# Nanobody substitutions at the surface of a phage protein

The target was a phage protein: MNMNAEPIKKSLYDKLKAQGVNRVKLCFSGGSDEGFLDVFIYPEFDYKDEAARDLVKEVENWAWEVYSYSGAGEGNDYGDNITYDLVENTVETEEWYMERTYGDSSEGELVVEDEE

The starting nanobody, numbered sequentially rather than by an antibody scheme: QVQLQESGGGLVQAGGSLRLSCAASGHTDSLYVMGWFRQAPGKEREFVGAINVITDRTSYADSVKDRFTISRDNAKNTVYLEMNNLKPEDTAVYYCAARPNSEKYPGPIYGIDYWGQGTQVTVSS

Backbone model:
Amino acid sequence: MNMNAEPIKKSLYDKLKAQGVNRVKLCFSGGSDEGFLDVFIYPEFDYKDEAARDLVKEVENWAWEVYSYSGAGEGNDYGDNITYDLVENTVETEEWYMERTYGDSSEGELVVEDEE
Amino acid sequence: QVQLQESGGGLVQAGGSLRLSCAASGHTDSLYVMGWFRQAPGKEREFVGAINVITDRTSYADSVKDRFTISRDNAKNTVYLEMNNLKPEDTAVYYCAARPNSEKYPGPIYGIDYWGQGTQVTVSS
């Protein structure tokens, strides 16, 4: 079940546009641990640039004001990606979760090692 | 590339405290997450906690939440693990870990590119 996208705060939207940002992606993840957020800004920013790092902090702070995401869960890791397209002014949501899949199997003769 | 060096391990009595350090060197500009894992003898390696090195937001495993705290010294590319109220079950080799920002492997436990050599923590009863 996809998360509902929250409106972006006007002041943050204006700042992102002024800095030339085309897209912001929020990657929430959870599971047996506390929830976690990875923020991606496009075009890709240089982590050495303090202004770019401050922008990531502003996005993360806003995201945690309007979203809640628990890492506590009963099973496999899961997540929700929310992408804000600042050129088309659209928002997409995407849900994912980890599942086990099985590959091919094989058989062989049991070999008993000689005792020496 | 990136090298991680842990320090601060040792022997401590149950109920005590210990602080581990992890110094990162090399091409550290690309790092996005740093954190800690641990491995007790005969057990699988398990996540302890992580910090986003851009935002300083932390995440912890349930088993250590409220007892362990991760912090960072921006100027020294160093991450700390403050361990309080230690229990014998916290005995393990503690590893520093780090990863870059990657859309392929978001989250604190995936896509770890760099590991330290480990430091032993022993909690006596």

Every structure and outcome here was computed, and none was measured at the bench.

## CDR2 position 54 and the CDR3 loop

The first design combined I54T/P108R. In the starting nanobody, the initial reference, Ile54 lay against target Tyr47, Arg53 and Val56, and Pro108 against target Phe36. Predicted engagement was severely impaired, and no reliable pose emerged. Either nonpolar contact could have mattered.

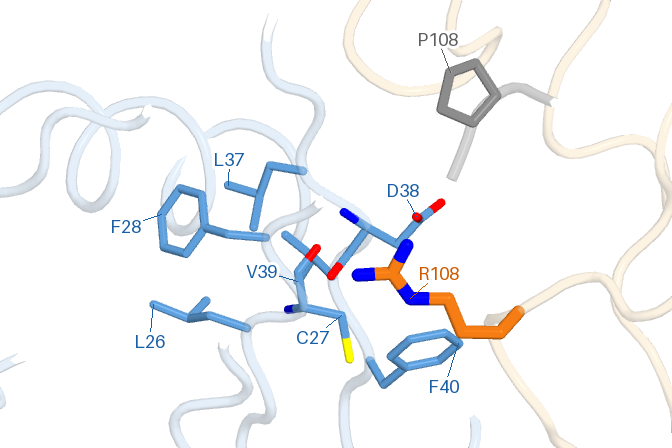
P108R overlaid on the reference pose near target Cys27, Asp38 and Phe40, with the old side chain gray, the new one orange and target residues blue. Throughout, dashed lines are the polar contacts of just the one model drawn; a bond that most other predictions lack is treated as absent in the text.

I54W changed only the isoleucine facing target Tyr47, Arg53 and Val56. The modelled interface was more stable, and this became the reference. Trp54 met target Phe45, Arg53 and Val56, probably covering that patch more fully. Target Tyr47 gained contact with binder Ser30 but lost its hydrogen bond to binder Asn101.

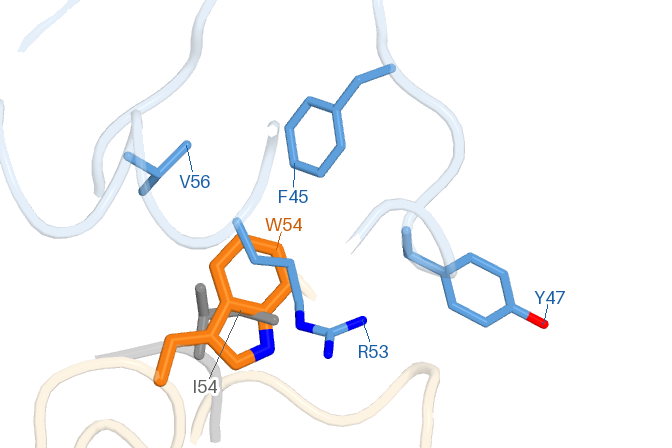
I54W beside target Phe45, Tyr47, Arg53 and Val56.

E103W replaced a CDR3 glutamate that formed a salt bridge with target Lys25, touched Phe40 and Tyr42, and hydrogen-bonded to Tyr42. Predicted affinity went down. Trp103 kept only target Phe40, so its bulk apparently did not repay the lost interactions.

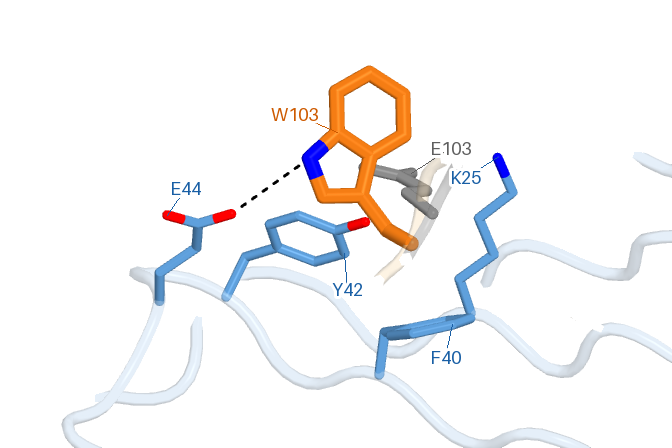
E103W beside target Lys25, Phe40 and Tyr42.

E103N exchanged the same glutamate for a shorter, neutral amide. It gave a predicted affinity gain and was carried forward. Asn103 rested on target Tyr42, and binder Asp62 reached target Ser32. The salt bridge was evidently dispensable, although these contacts do not clearly explain the gain.

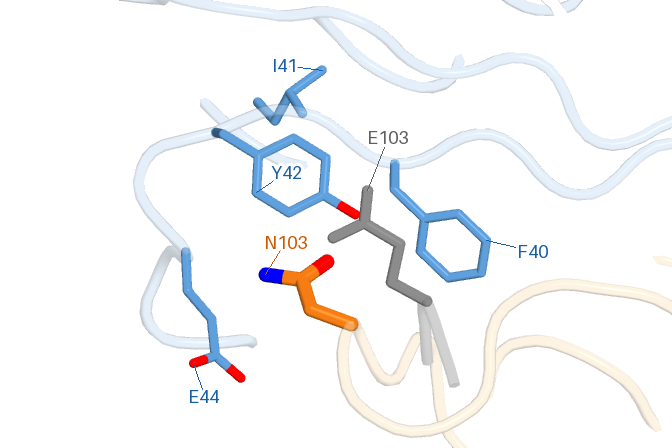
E103N near target Phe40, Tyr42 and Glu44, with the old binder overlaid on the new pose.

S30R/W54K put positive charges in place of Ser30, which touched target Tyr47, and Trp54, on target Phe45, Arg53 and Val56. Engagement was predicted to suffer greatly, with no dependable pose. Lysine may be unwelcome beside target Arg53, but its effect was not isolated.

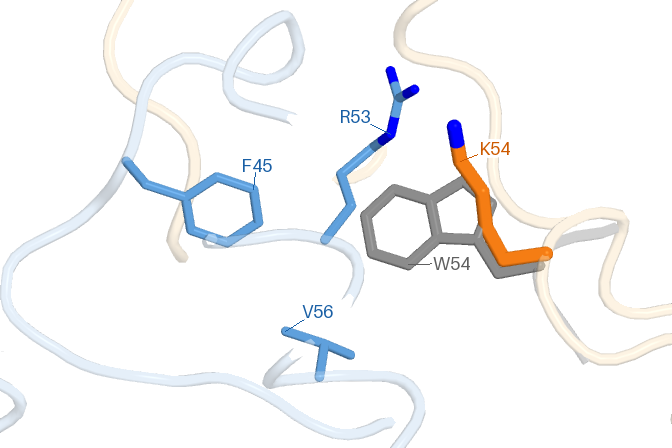
W54K overlaid on the reference pose near target Phe45, Arg53 and Val56.

## Around the target's Phe36 strand

In Y32K/P108F, the original CDR1 tyrosine touched target Asp38 and Glu60 and hydrogen-bonded to Glu60 and the Val39 backbone, while Pro108 only grazed target Ser29. The computed interface was far less stable. Lys32 kept the backbone bond and paired with target Asp38, and Phe108 met target Phe36. Losing the tyrosine's link between strand and helix may have outweighed these additions.

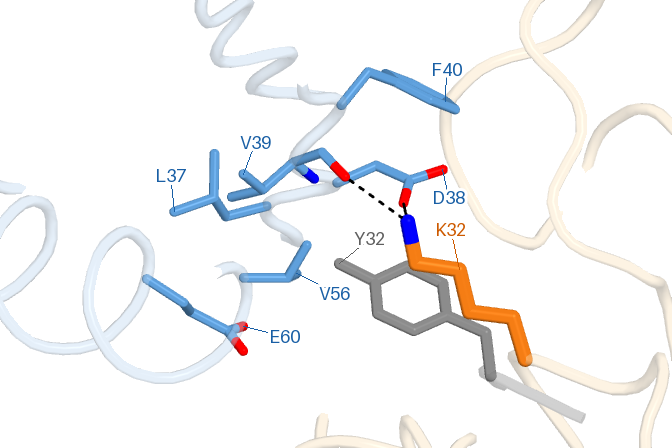
Y32K beside target Asp38, Val39 and Glu60.

R57M removed the charge from a CDR2 residue lying against target Trp64. The affinity prediction fell. Met57 touched target Phe36, Leu37 and Trp64, so lost packing does not explain it. Arginine may better suit this acidic neighborhood.

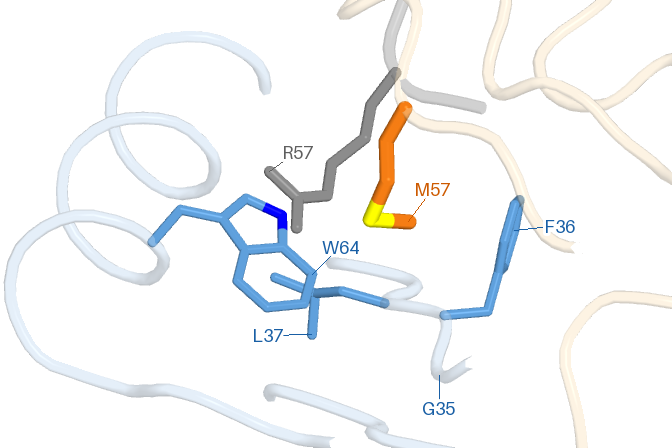
R57M beside target Phe36, Leu37 and Trp64.

S59Y enlarged a CDR2 serine that touched target Phe36 and hydrogen-bonded to the Gly35 backbone. Predicted affinity was about level, and the reference stayed. Tyr59 leaned on both target residues without that bond, and binder Thr55 replaced binder Tyr32 in bonding to target Glu60. The trades may have cancelled out.

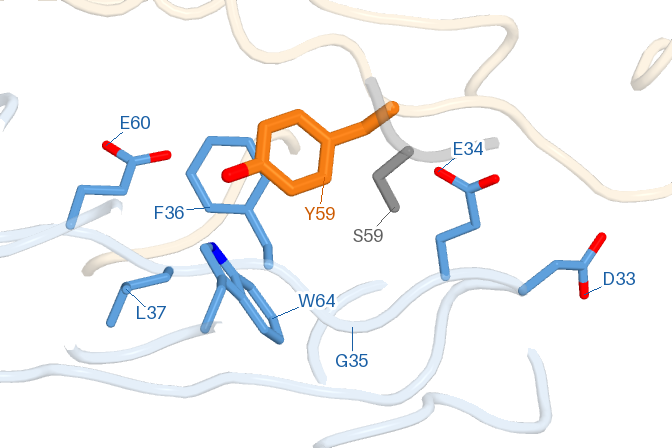
S59Y beside target Gly35, Phe36 and Glu60.

T58H/P108T altered two peripheral residues: Thr58 brushed target Glu34, and Pro108 target Ser29. Expected engagement dropped sharply. Both replacements kept those faint contacts, but binder Tyr32 and Asn52 lost their hydrogen bonds to target Glu60. An indirect change in loop shape, from either substitution, is one possible cause.

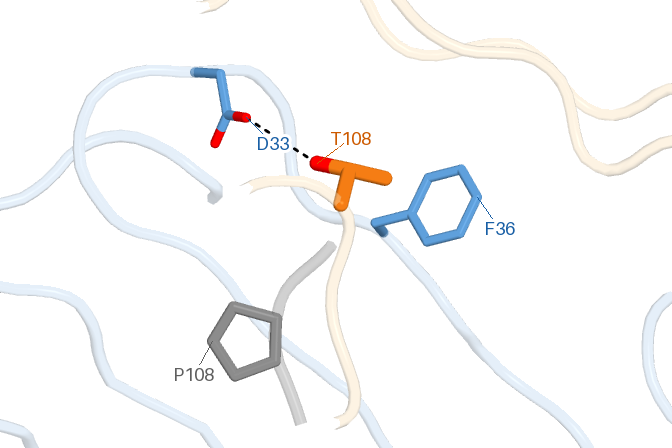
P108T near target Asp33 and Phe36, with the old binder overlaid on the new pose.

V33K/S59A changed two residues touching target Phe36, with Ser59 also bonded to the target's Gly35 backbone. The modelled interface was about as stable as before, and neither substitution was kept. Ala59 retained only the Phe36 contact, while Lys33 formed a salt bridge with target Asp38 and bonded to the Leu37 backbone, perhaps offsetting the losses.

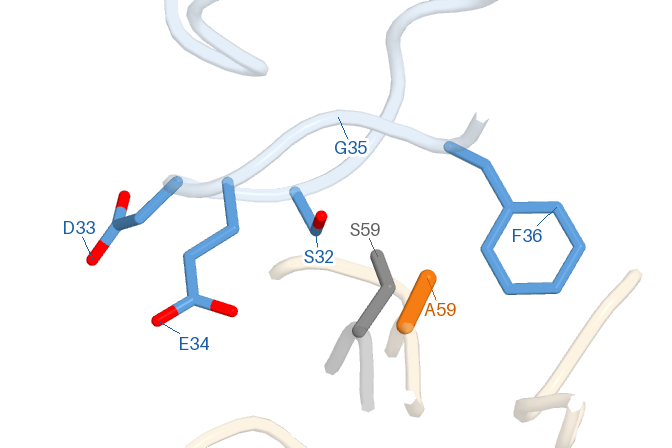
S59A beside target Glu34, Gly35 and Phe36.

## Aromatic side chains across the three loops

N103F/Y105W replaced Asn103, which rested on target Tyr42, and Tyr105, which had no consistent target partner. Predicted affinity went far down, leaving no trustworthy pose. Together with E103W, this suggests that large rings fit position 103 poorly, though Y105W could also have disturbed CDR3.

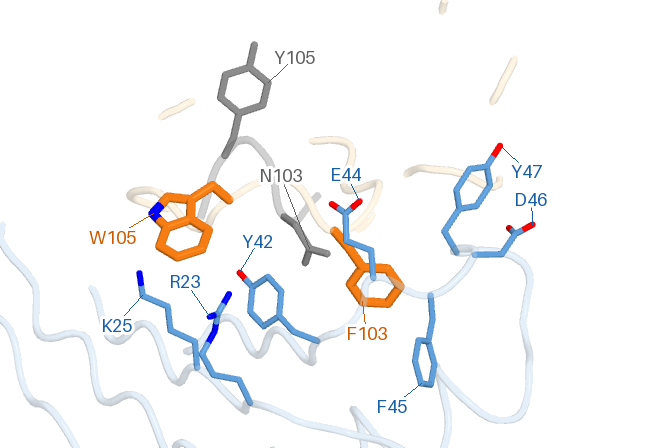
N103F/Y105W near target Lys25, Tyr42, Glu44 and Tyr47.

W54Q put a polar amide where tryptophan covered target Phe45, Arg53 and Val56. The result was a large predicted affinity loss, and the binder could not be placed reliably. This single substitution suggests that the patch needs a substantial nonpolar surface against it.

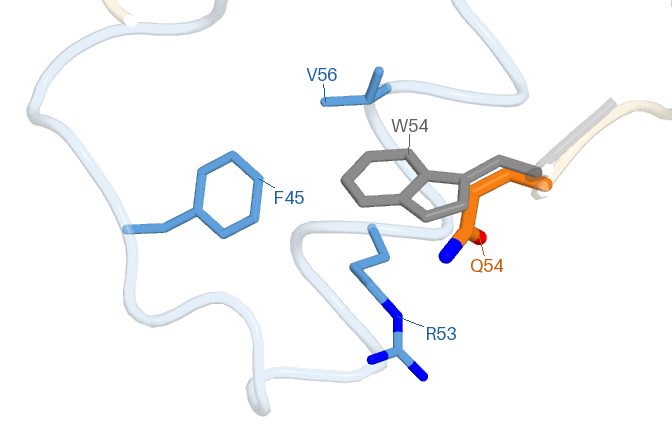
W54Q overlaid on the reference pose near target Phe45, Arg53 and Val56.

Y32F removed the hydroxyl from the tyrosine that touched target Asp38 and hydrogen-bonded to Glu60 and the Val39 backbone. Predicted engagement was badly impaired. Phe32 lost both bonds and merely skimmed target Asp38, Val39 and Val56. The hydroxyl, able to both donate and accept a hydrogen bond, probably held the ring in place.

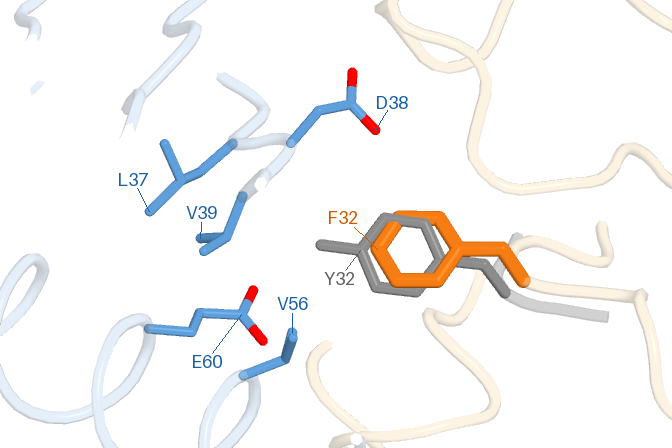
Y32F beside target Asp38, Val39, Val56 and Glu60.

V33T/P106Y changed Val33, against target Phe36, and Pro106, against target Cys27 and Phe40. The computed interface was much less stable, with no convincing pose. Tyrosine may have crowded the target's strands or loosened a proline-shaped turn, but the threonine could have contributed too.

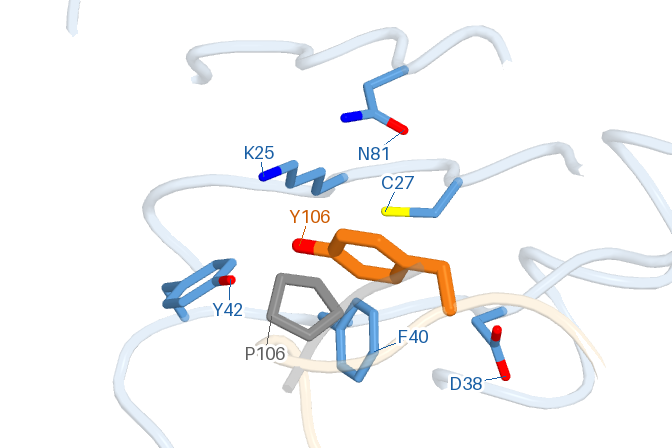
P106Y overlaid on the reference pose near target Cys27, Asp38 and Phe40.

## The target's helix and neighboring loops

W54I restored the starting isoleucine in place of the tryptophan on target Phe45, Arg53 and Val56. The affinity prediction fell steeply. Ile54 touched target Tyr47, Arg53 and Val56, and binder Tyr32 no longer packed against target Glu60. Hydrogen bonds gained elsewhere did not compensate, supporting the inference that the broad indole ring mattered.

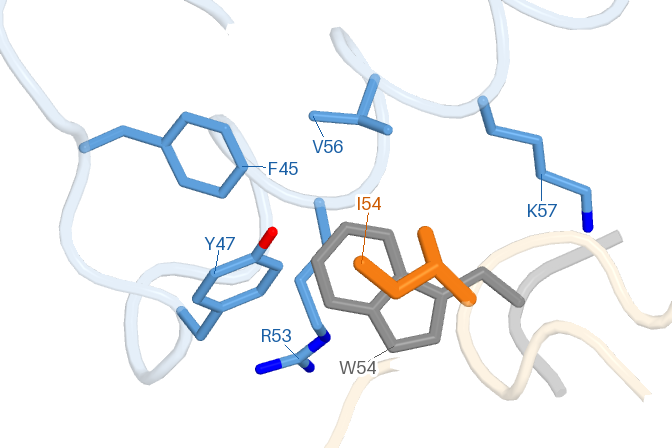
W54I beside target Phe45, Tyr47, Arg53 and Val56.

T55N/I109Q introduced amides at CDR2 Thr55, which lay against target Lys57 and Glu60, and CDR3 Ile109, which had no lasting target contact. The pair gave a predicted affinity gain and became the reference. Asn55 hydrogen-bonded to target Glu60, and Gln109 to the target's Asn76 backbone. Either bond could have helped offset the contacts that binder framework residues Tyr60 and Lys65 lost with target Glu34.

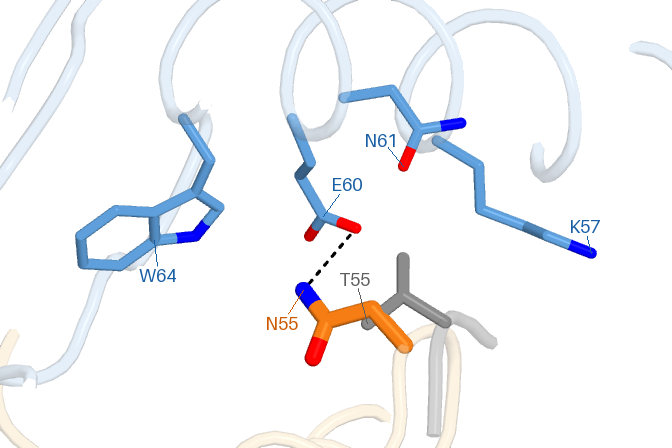
T55N beside target Lys57, Glu60 and Trp64.

N101L replaced a CDR3 asparagine that touched target Phe40 and Tyr47 and hydrogen-bonded to the Val39 backbone. Engagement was predicted to weaken. Leu101 instead met target Tyr47, Arg53 and Val56, and binder Tyr32 also lost its bond to target Val39. The amide probably helped align both loops along that strand.

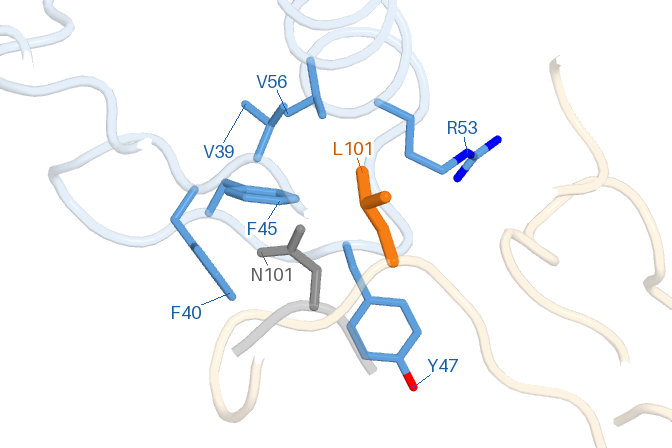
N101L beside target Val39, Phe40, Tyr47 and Arg53.

R57F replaced the arginine that now formed a salt bridge with target Glu34 while lying against Trp64. The modelled interface was less stable. Phe57 kept target Trp64 but lost the salt bridge, and binder Trp54 and Asn101 lost contact with target Tyr47. As with methionine, nonpolar contact alone seemed insufficient.

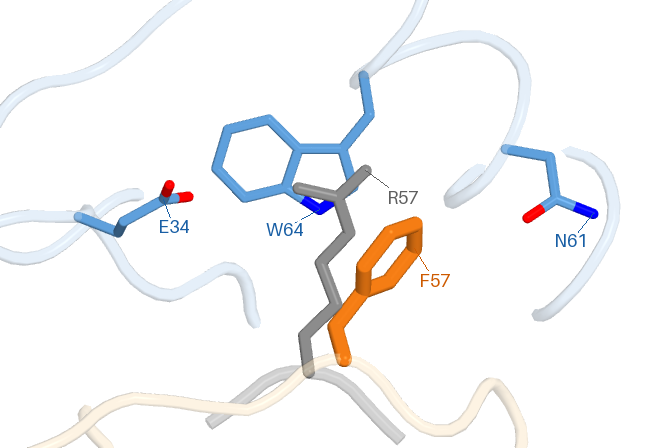
R57F beside target Glu34, Asn61 and Trp64.

## What this target wants from a binder

The best design carried I54W/T55N/E103N/I109Q. It was predicted to engage far better than the starting nanobody, with a confidently modelled interface.

Its sequence: QVQLQESGGGLVQAGGSLRLSCAASGHTDSLYVMGWFRQAPGKEREFVGAINVWNDRTSYADSVKDRFTISRDNAKNTVYLEMNNLKPEDTAVYYCAARPNSNKYPGPQYGIDYWGQGTQVTVSS

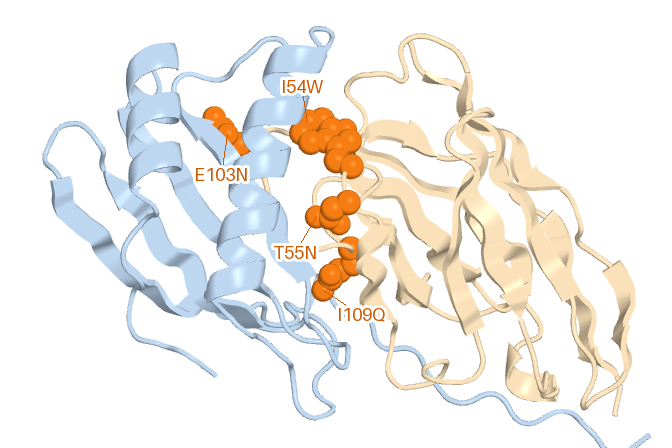
The final complex, with the target pale blue, the binder pale orange and the I54W/T55N/E103N/I109Q side chains as orange spheres.

The predictions favored a binder spanning the target's Phe36 to Phe40 strand and the adjacent helix. The clearest preferences were tryptophan at binder position 54, covering target Arg53 and Val56, and tyrosine at 32, hydrogen-bonding to target Glu60 and the Val39 backbone.

Around these, they favored binder Arg57 near target Glu34 and Trp64, Asn101 against the strand backbone, and a small, neutral Asn103 by target Tyr42. Amides at binder positions 55 and 109 were favored as a pair. Binder position 59 tolerated change, while Arg99 paired with target Asp38 but was never varied.

The predictions argued against smaller or polar residues at binder position 54, losing the hydroxyl at 32, nonpolar replacements at 57 or 101, and large rings at 103. Keeping binder Pro106 and Pro108 also looked prudent, although they were only ever replaced alongside another substitution.